The target is glutathione peroxidase from Agaricomycetes.

Target sequence: MGTNSSRAKGVPEGVSVQEYIDSLVNEHTITVFSKSYCPYCRSAKSLLQKEYADQDIEIVELDQLEDGSTIQDALEDKTGQRTVPNIFVKKQHIGGNDDTQAAHRAGKLKELLAV

Starting minibinder sequence: GEEELSEEERLRRAALDRAYEKIQEKWDPKFKALRDAGRSMQGRAILFLMLYEKLQQEMLKEMEEAKKAVQ

All structures and all changes in binding described here are computational predictions, and none has been checked by experiment.

## Variant 1: positions 20 and 67

Substituting Tyr20His and Lys67Phe in the starting binder is predicted to weaken binding greatly. Originally, Tyr20 in the binder's first helix rests against target Tyr40 and Thr83, while Lys67 in its second helix forms a salt bridge with target Asp98. The variant cannot be placed reliably on the target, so its contacts are unknown. Phenylalanine cannot supply the charge pairing, which is one plausible cost. The starting design remains the incumbent, the best design so far.

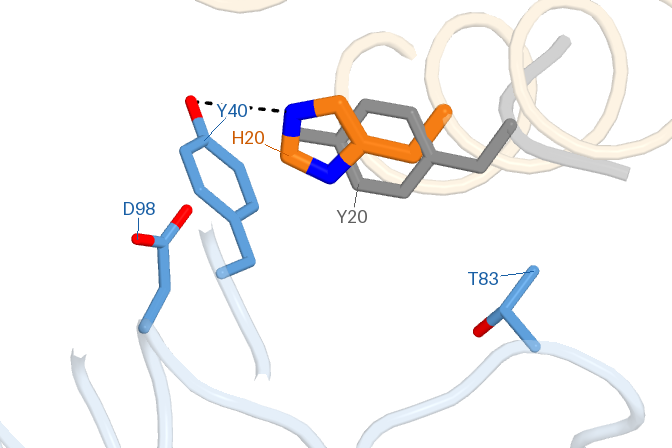
Tyr20His, with the old side chain in gray, the new one in orange, and target Tyr40, Thr83 and Asp98 in blue. Here and below, any dashes link polar atoms that lie close in one sampled model; some don't hold up in repeat predictions, and the text doesn't count them.

## Variant 2: positions 17 and 63

Asp17Glu with Met63Leu is predicted to strengthen binding, and both substitutions carry forward. Binder Asp17 only grazes target Gly80, Gln81 and Thr83, whereas glutamate, a methylene longer, lies against Gln81 and hydrogen bonds to Thr83. Binder Leu63 keeps methionine's contact with target Tyr40 but not with Cys38. The added reach at position 17 is the likelier source of the gain, although neither change is tested alone.

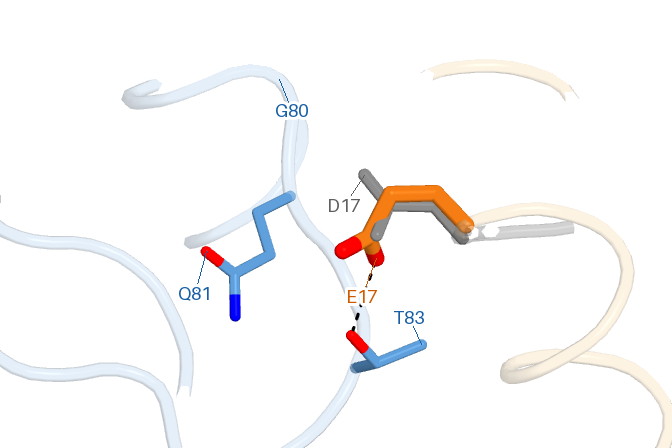
Asp17Glu beside target Gly80, Gln81 and Thr83.

## Variant 3: positions 13 and 35

With Arg13Lys and Arg35Ala, the design is expected to be a weaker binder, so the incumbent stays. In the incumbent, binder Arg13 pairs with target Asp99, and binder Arg35 hydrogen bonds to target Ser36. No dependable model of the new complex emerges. Lysine retains a positive charge while alanine's side chain cannot hydrogen bond, which casts more suspicion on Arg35Ala.

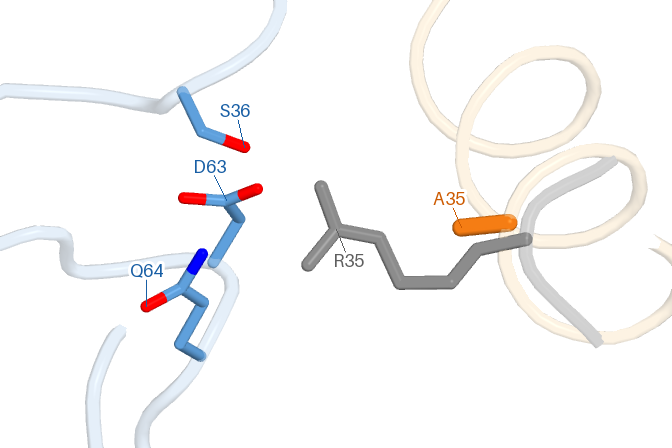
Arg35Ala near target Ser36, Asp63 and Gln64, with the variant superimposed on the earlier design's pose.

## Variant 4: positions 13 and 63

Arg13Tyr and Leu63Trp together are predicted to weaken binding sharply and are dropped. Tyrosine lacks the charge behind binder Arg13's salt bridge to target Asp99, and tryptophan may be too bulky for the place where binder Leu63 meets target Tyr40. Both explanations rest on chemistry alone, because the variant's position on the target is uncertain.

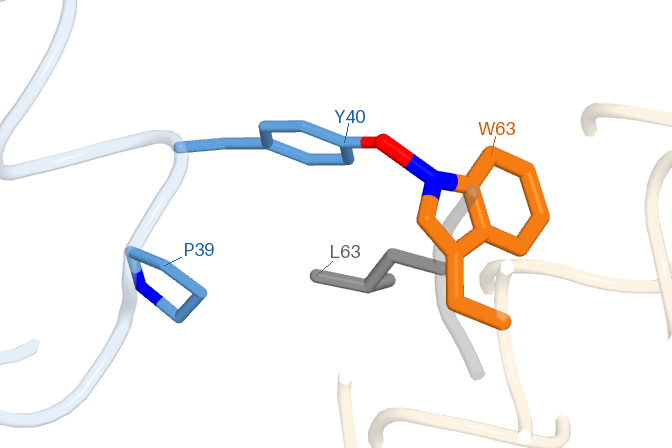
Leu63Trp next to target Pro39 and Tyr40.

## Variant 5: positions 20, 21 and 52

Tyr20Ser, Glu21Ala and Tyr52Ser leave predicted binding about the same, and the incumbent is kept. Binder Ser20 loses target Tyr40 and only brushes Thr83, while binder Ser52 no longer reaches target Tyr37. The second helix also gives up some contact with target Tyr37, Pro39 and Asp98 at other positions. However, binder Ala21 sits against target Arg82 and removes a negative charge near target Glu76, which may offset those losses.

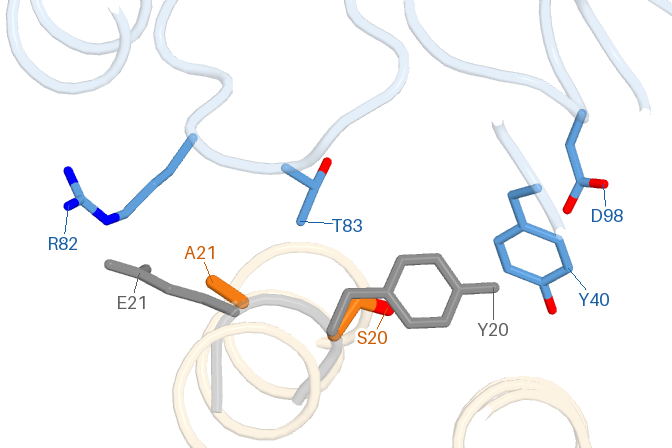
Glu21Ala and Tyr20Ser with target Tyr40, Arg82, Thr83 and Asp98.

## Variant 6: positions 1, 13 and 29

The variant carrying Gly1Ser, Arg13Lys and Pro29Ala is expected to be a stronger binder and becomes the incumbent. Binder Lys13 preserves the salt bridge to target Asp99, and binder Met59 picks up contact with target Cys38. Positions 1 and 29 have no lasting contact with the target before or after. Replacing a proline inside the first helix with alanine may steady that helix, but its share of the gain is not isolated.

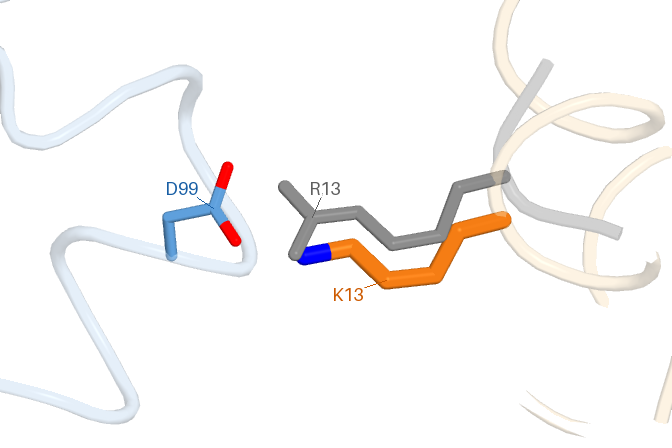
Arg13Lys opposite target Asp99.

## Variant 7: positions 21, 52 and 56

Glu21Tyr, Tyr52Phe and Gln56Tyr are predicted to weaken binding severely, and none is retained. Binder Tyr21 leans on target Arg82, binder Phe52 on target Tyr37 and Arg42, and binder Tyr56 on those same residues plus Pro39. Binder Glu25 even gains a salt bridge to target Arg82. Missing is the hydrogen bond from binder Gln56 to the backbone of target Tyr37. A ring may cover that polar group without satisfying it, though the contacts do not clearly explain so large a loss.

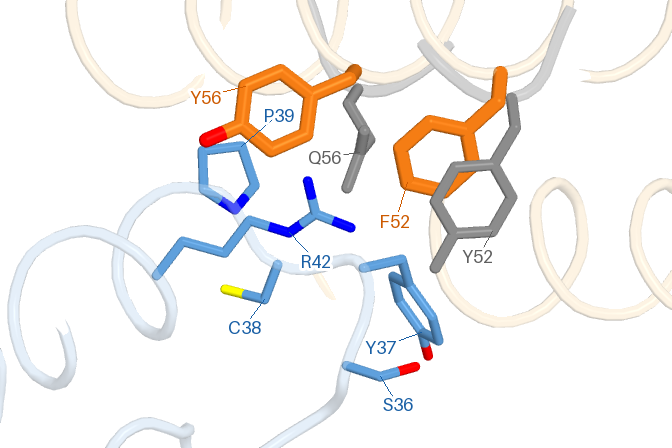
Gln56Tyr and Tyr52Phe alongside target Ser36, Tyr37, Cys38, Pro39 and Arg42.

## Variant 8: positions 42 and 44

Gln42Pro and Arg44Gln are predicted to strengthen binding greatly, giving a new incumbent. Both lie in the loop between the binder's helices, and neither the old nor the new residues engage the target consistently, so contacts do not explain the gain. One possibility is that a stiffer, less positively charged loop holds the helices in a more suitable arrangement.

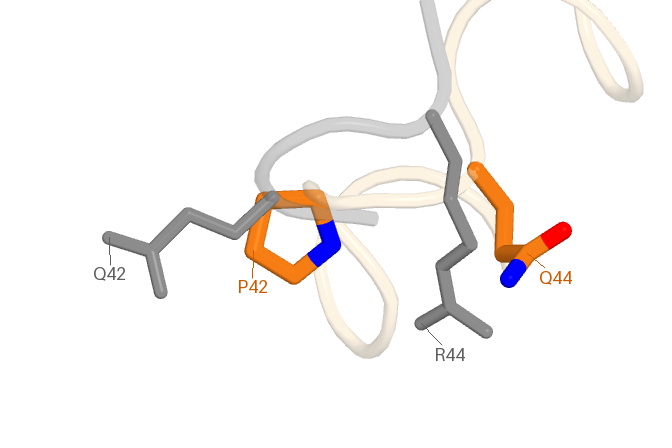
Gln42Pro and Arg44Gln, with no target residue near enough to be shown.

## Variant 9: positions 20, 38 and 68

Combining Tyr20Asn, Gly38Ala and Lys68Ala makes little difference to predicted binding, and the incumbent stands. Binder Tyr20 now lies against target Tyr40 and hydrogen bonds to Asp98, whereas asparagine merely skims target Thr83. Binder positions 38 and 68 stay clear of the target. The tyrosine's contacts therefore appear dispensable.

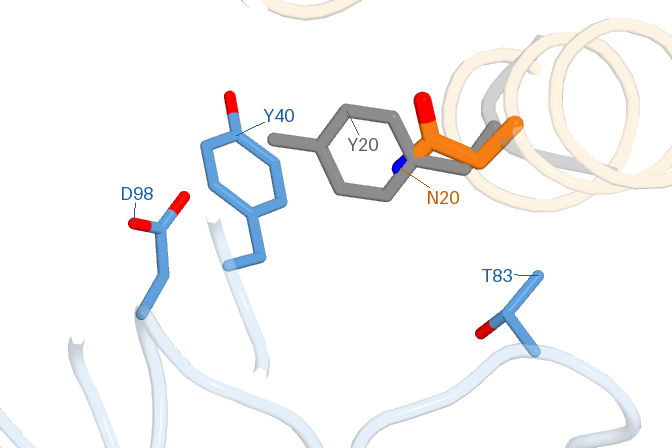
Tyr20Asn with target Tyr40, Thr83 and Asp98.

## Variant 10: positions 52 and 67

Tyr52Ile plus Lys67Ala is expected to give a weaker binder and is not adopted. Binder Ile52 loses contact with target Tyr37, and binder Ala67 loses the salt bridge to target Asp98. Binder Glu64 also parts from target Tyr40, as does binder Glu17 from target Gln81. Since serine at position 52 is tolerated in variant 5, removing the lysine is the more probable cause.

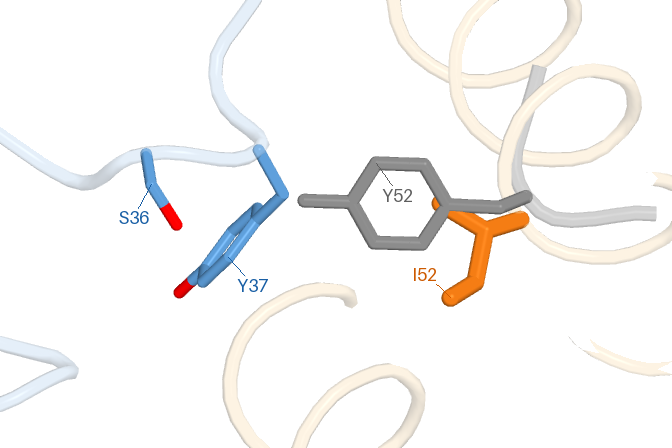
Tyr52Ile near target Ser36 and Tyr37.

## Variant 11: positions 4, 20 and 53

With Glu4Gly, Tyr20Asn and Glu53Ile, binding is predicted to be essentially unchanged, so nothing carries forward. Binder Asn20 again trades the tyrosine's contacts for a glancing one with target Thr83, and positions 4 and 53 lie outside the interface. Binder Gln56 loses its packing against target Tyr37 and its hydrogen bond to Arg42 but keeps the bond to the Tyr37 backbone, which suggests that the lost contacts are secondary.

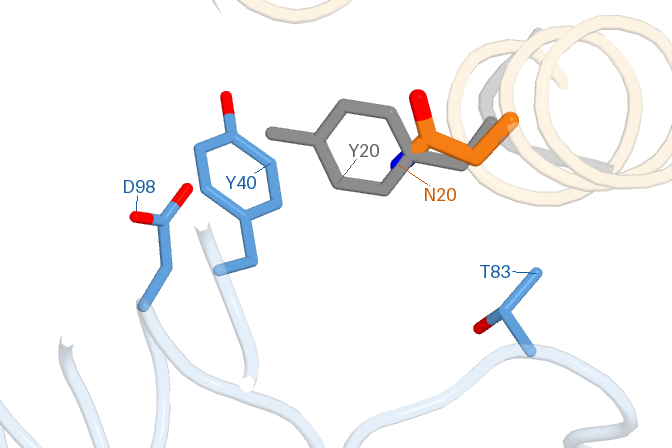
Tyr20Asn shown against target Tyr40, Thr83 and Asp98.

## Variant 12: positions 20 and 60

Pairing Tyr20Asn with Leu60Gly is predicted to weaken binding, and the incumbent remains. Binder Leu60 covers target Pro39 and Tyr40, while glycine hardly reaches Pro39 and is also a poor helix former. Binder Asn20 settles on target Thr83 and binder Tyr52 gains a hydrogen bond to target Ser36, but binder Glu17 loses its hold on target Gln81 and the backbone of Arg82 and Thr83. Because Tyr20Asn is tolerated in variants 9 and 11, the glycine is probably responsible.

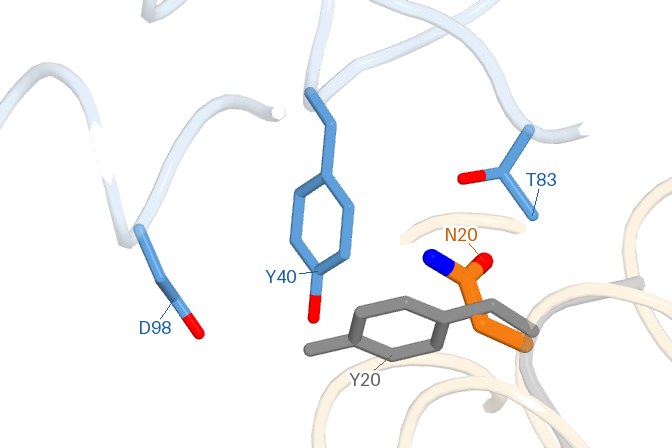
Tyr20Asn and the surrounding target residues Tyr40, Thr83 and Asp98.

## Variant 13: positions 21 and 54

The Glu21Ala and Lys54Arg variant is expected to bind about as well as the incumbent and does not replace it. Alanine removes the binder's negative charge near target Glu76, but it also gives up glutamate's packing against target Arg82 and most of that against Thr83. These effects may cancel, or both may be small. Binder position 54 remains off the interface, and a new hydrogen bond from binder Tyr52 to the backbone of target Ser36 brings no evident benefit.

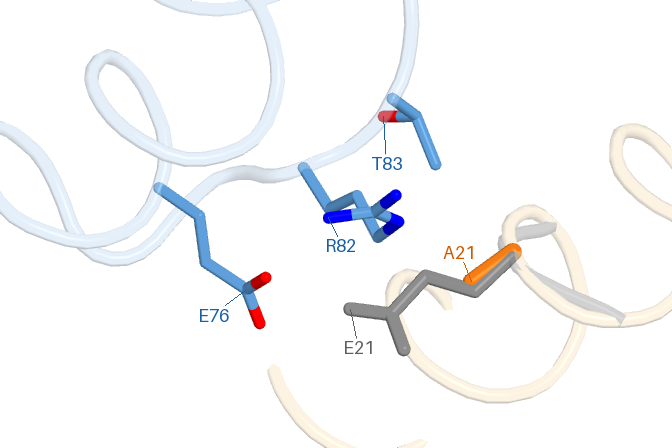
Glu21Ala beside target Glu76, Arg82 and Thr83.

## Variant 14: positions 28 and 67

Asp28Glu and Lys67Tyr are predicted to weaken binding and are set aside. Binder Glu28 keeps the salt bridge to target Lys35 but rests against target Tyr37 instead of hydrogen bonding to it. Binder Tyr67 touches target Asp98 without complementing its charge, and binder Glu64 again separates from target Tyr40. The resemblance to variant 10 points toward position 67, though position 28 may contribute.

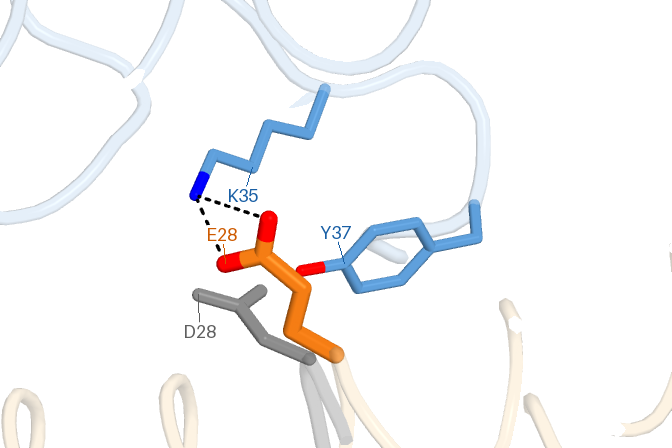
Asp28Glu with target Lys35 and Tyr37.

## Variant 15: positions 17 and 67

Glu17Asn with Lys67Glu is expected to produce a much weaker binder, leaving the incumbent in place. Binder Glu17 fits against target Gln81 and Thr83 and hydrogen bonds to the Thr83 side chain and the backbone of Arg82 and Thr83. The shorter asparagine scarcely reaches this loop. Binder Glu67 cannot pair with the similarly charged target Asp98 and instead takes over binder Glu64's contacts with target Tyr40. Disruption on both helices plausibly accounts for the size of the loss.

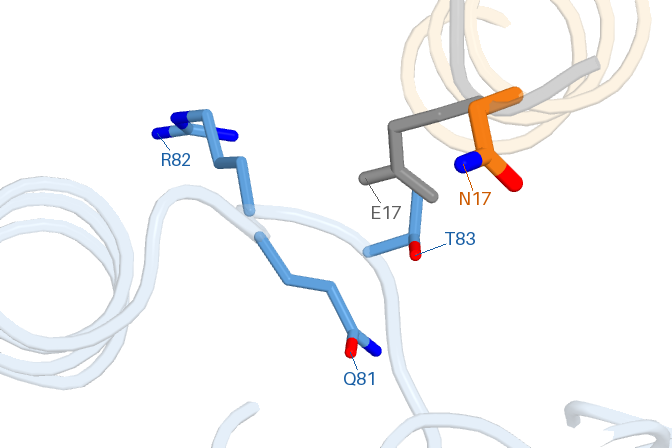
Glu17Asn next to target Gln81, Arg82 and Thr83.

## Variant 16: positions 7, 15 and 20

Glu7Pro, Ala15Leu and Tyr20Asn have no appreciable effect on predicted binding and are not kept. Positions 7 and 15 in the binder's first helix make no sustained contact with the target. Binder Asn20 once more leaves target Tyr40 and Asp98 for a faint touch on Thr83, further suggesting that this position does not need a ring.

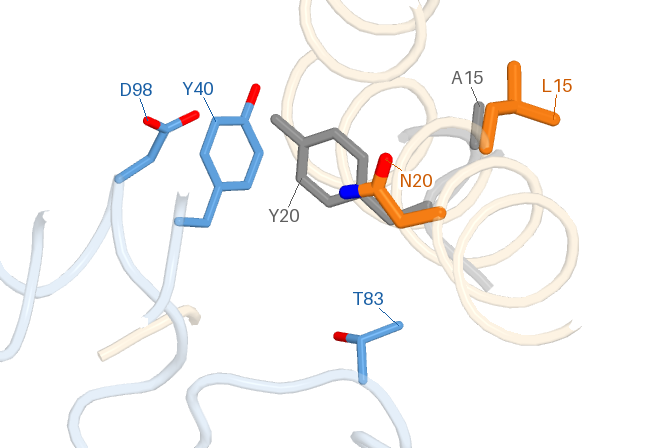
Tyr20Asn and Ala15Leu with target Tyr40, Thr83 and Asp98.

## Variant 17: positions 7, 24 and 59

After Glu7Pro, Gln24Glu and Met59Phe, predicted binding is comparable to that of the incumbent, which stays. Binder Glu24 retains glutamine's contacts with target Thr83 and the Val84 backbone, adding a salt bridge to target Lys35 and a hydrogen bond to Gln72. Binder Phe59 covers target Tyr37, Cys38 and Pro39 as methionine does, and binder Pro7 is away from the interface. The cost of desolvating a new charge may absorb the gains, and binder Gln56 also loses some contact with target Tyr37 and Arg42.

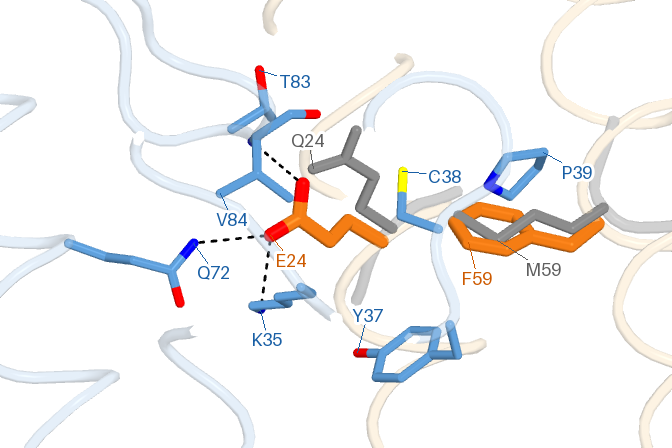
Gln24Glu and Met59Phe among target Lys35, Tyr37, Cys38, Pro39, Gln72, Thr83 and Val84.

## Variant 18: positions 52, 59 and 67

Tyr52Phe, Met59Trp and Lys67Ile are predicted to weaken binding greatly and are discarded. Binder Phe52 still meets target Tyr37, but binder Trp59 loses the patch formed by target Tyr37, Cys38 and Pro39, perhaps because it is too large. Binder Ile67 forfeits the salt bridge to target Asp98, and binder Glu17 loses much of its grip on target Gln81 through Thr83. These losses probably compound one another.

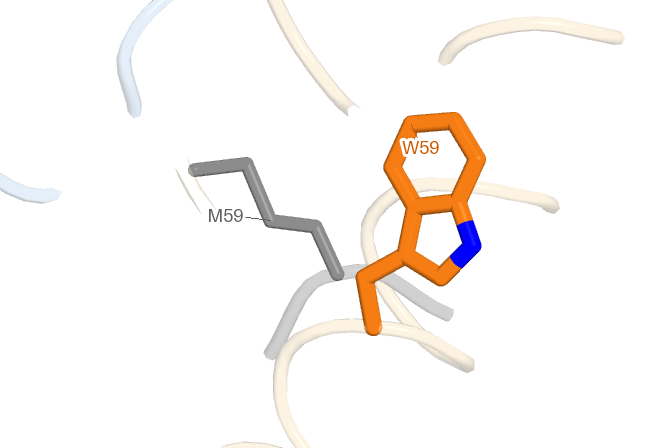
Met59Trp, with the old binder superimposed on the new pose and no target residue close enough to draw.

## What the target wants from a binder

The best design overall is variant 8, which is expected to be a much stronger binder than the starting design. It carries Gly1Ser, Arg13Lys, Asp17Glu, Pro29Ala, Gln42Pro, Arg44Gln and Met63Leu.

Final sequence: SEEELSEEERLRKAALERAYEKIQEKWDAKFKALRDAGRSMPGQAILFLMLYEKLQQEMLKELEEAKKAVQ

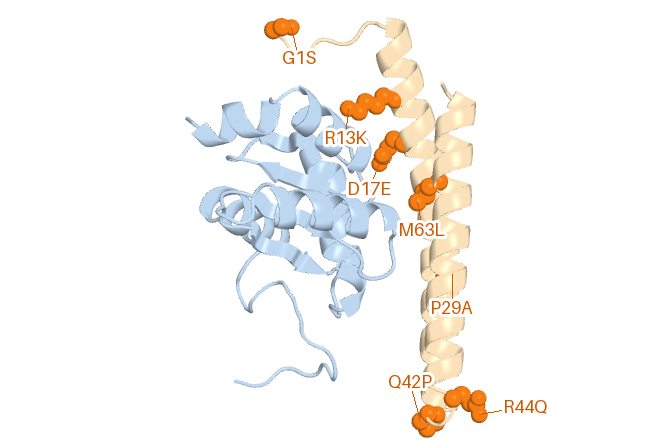
The final complex, with the target in pale blue, the binder in pale orange and side chains that differ from the start as orange spheres.

The predictions favor a nonpolar surface over target Tyr37 through Tyr40, supplied by binder Phe31, Met59, Leu60 and Leu63. Phenylalanine is tolerated at 59, but variants with tryptophan at 59 or 63, or glycine at 60, fare worse.

Around that patch, they favor matched charges and polar side chains that reach the target's backbone. Binder Lys67 pairs with target Asp98, and every variant replacing it is predicted to bind more weakly, although each includes other substitutions. Lysine or arginine at binder position 13 suits target Asp99, and binder Asp28 suits target Lys35. Binder Glu17 and Gln24 hydrogen bond along the target backbone from Arg82 to Val84, and binder Gln56 does so at target Tyr37. Shorter side chains at 17 and tyrosine at 56 appear best avoided.

Binder positions 20, 21 and 52 accept smaller residues in some combinations, and extra contacts alone do not ensure a gain. Away from the interface, the predictions favor the combination containing alanine at binder position 29 and, most strongly, Pro42 together with Gln44 in the binder's connecting loop.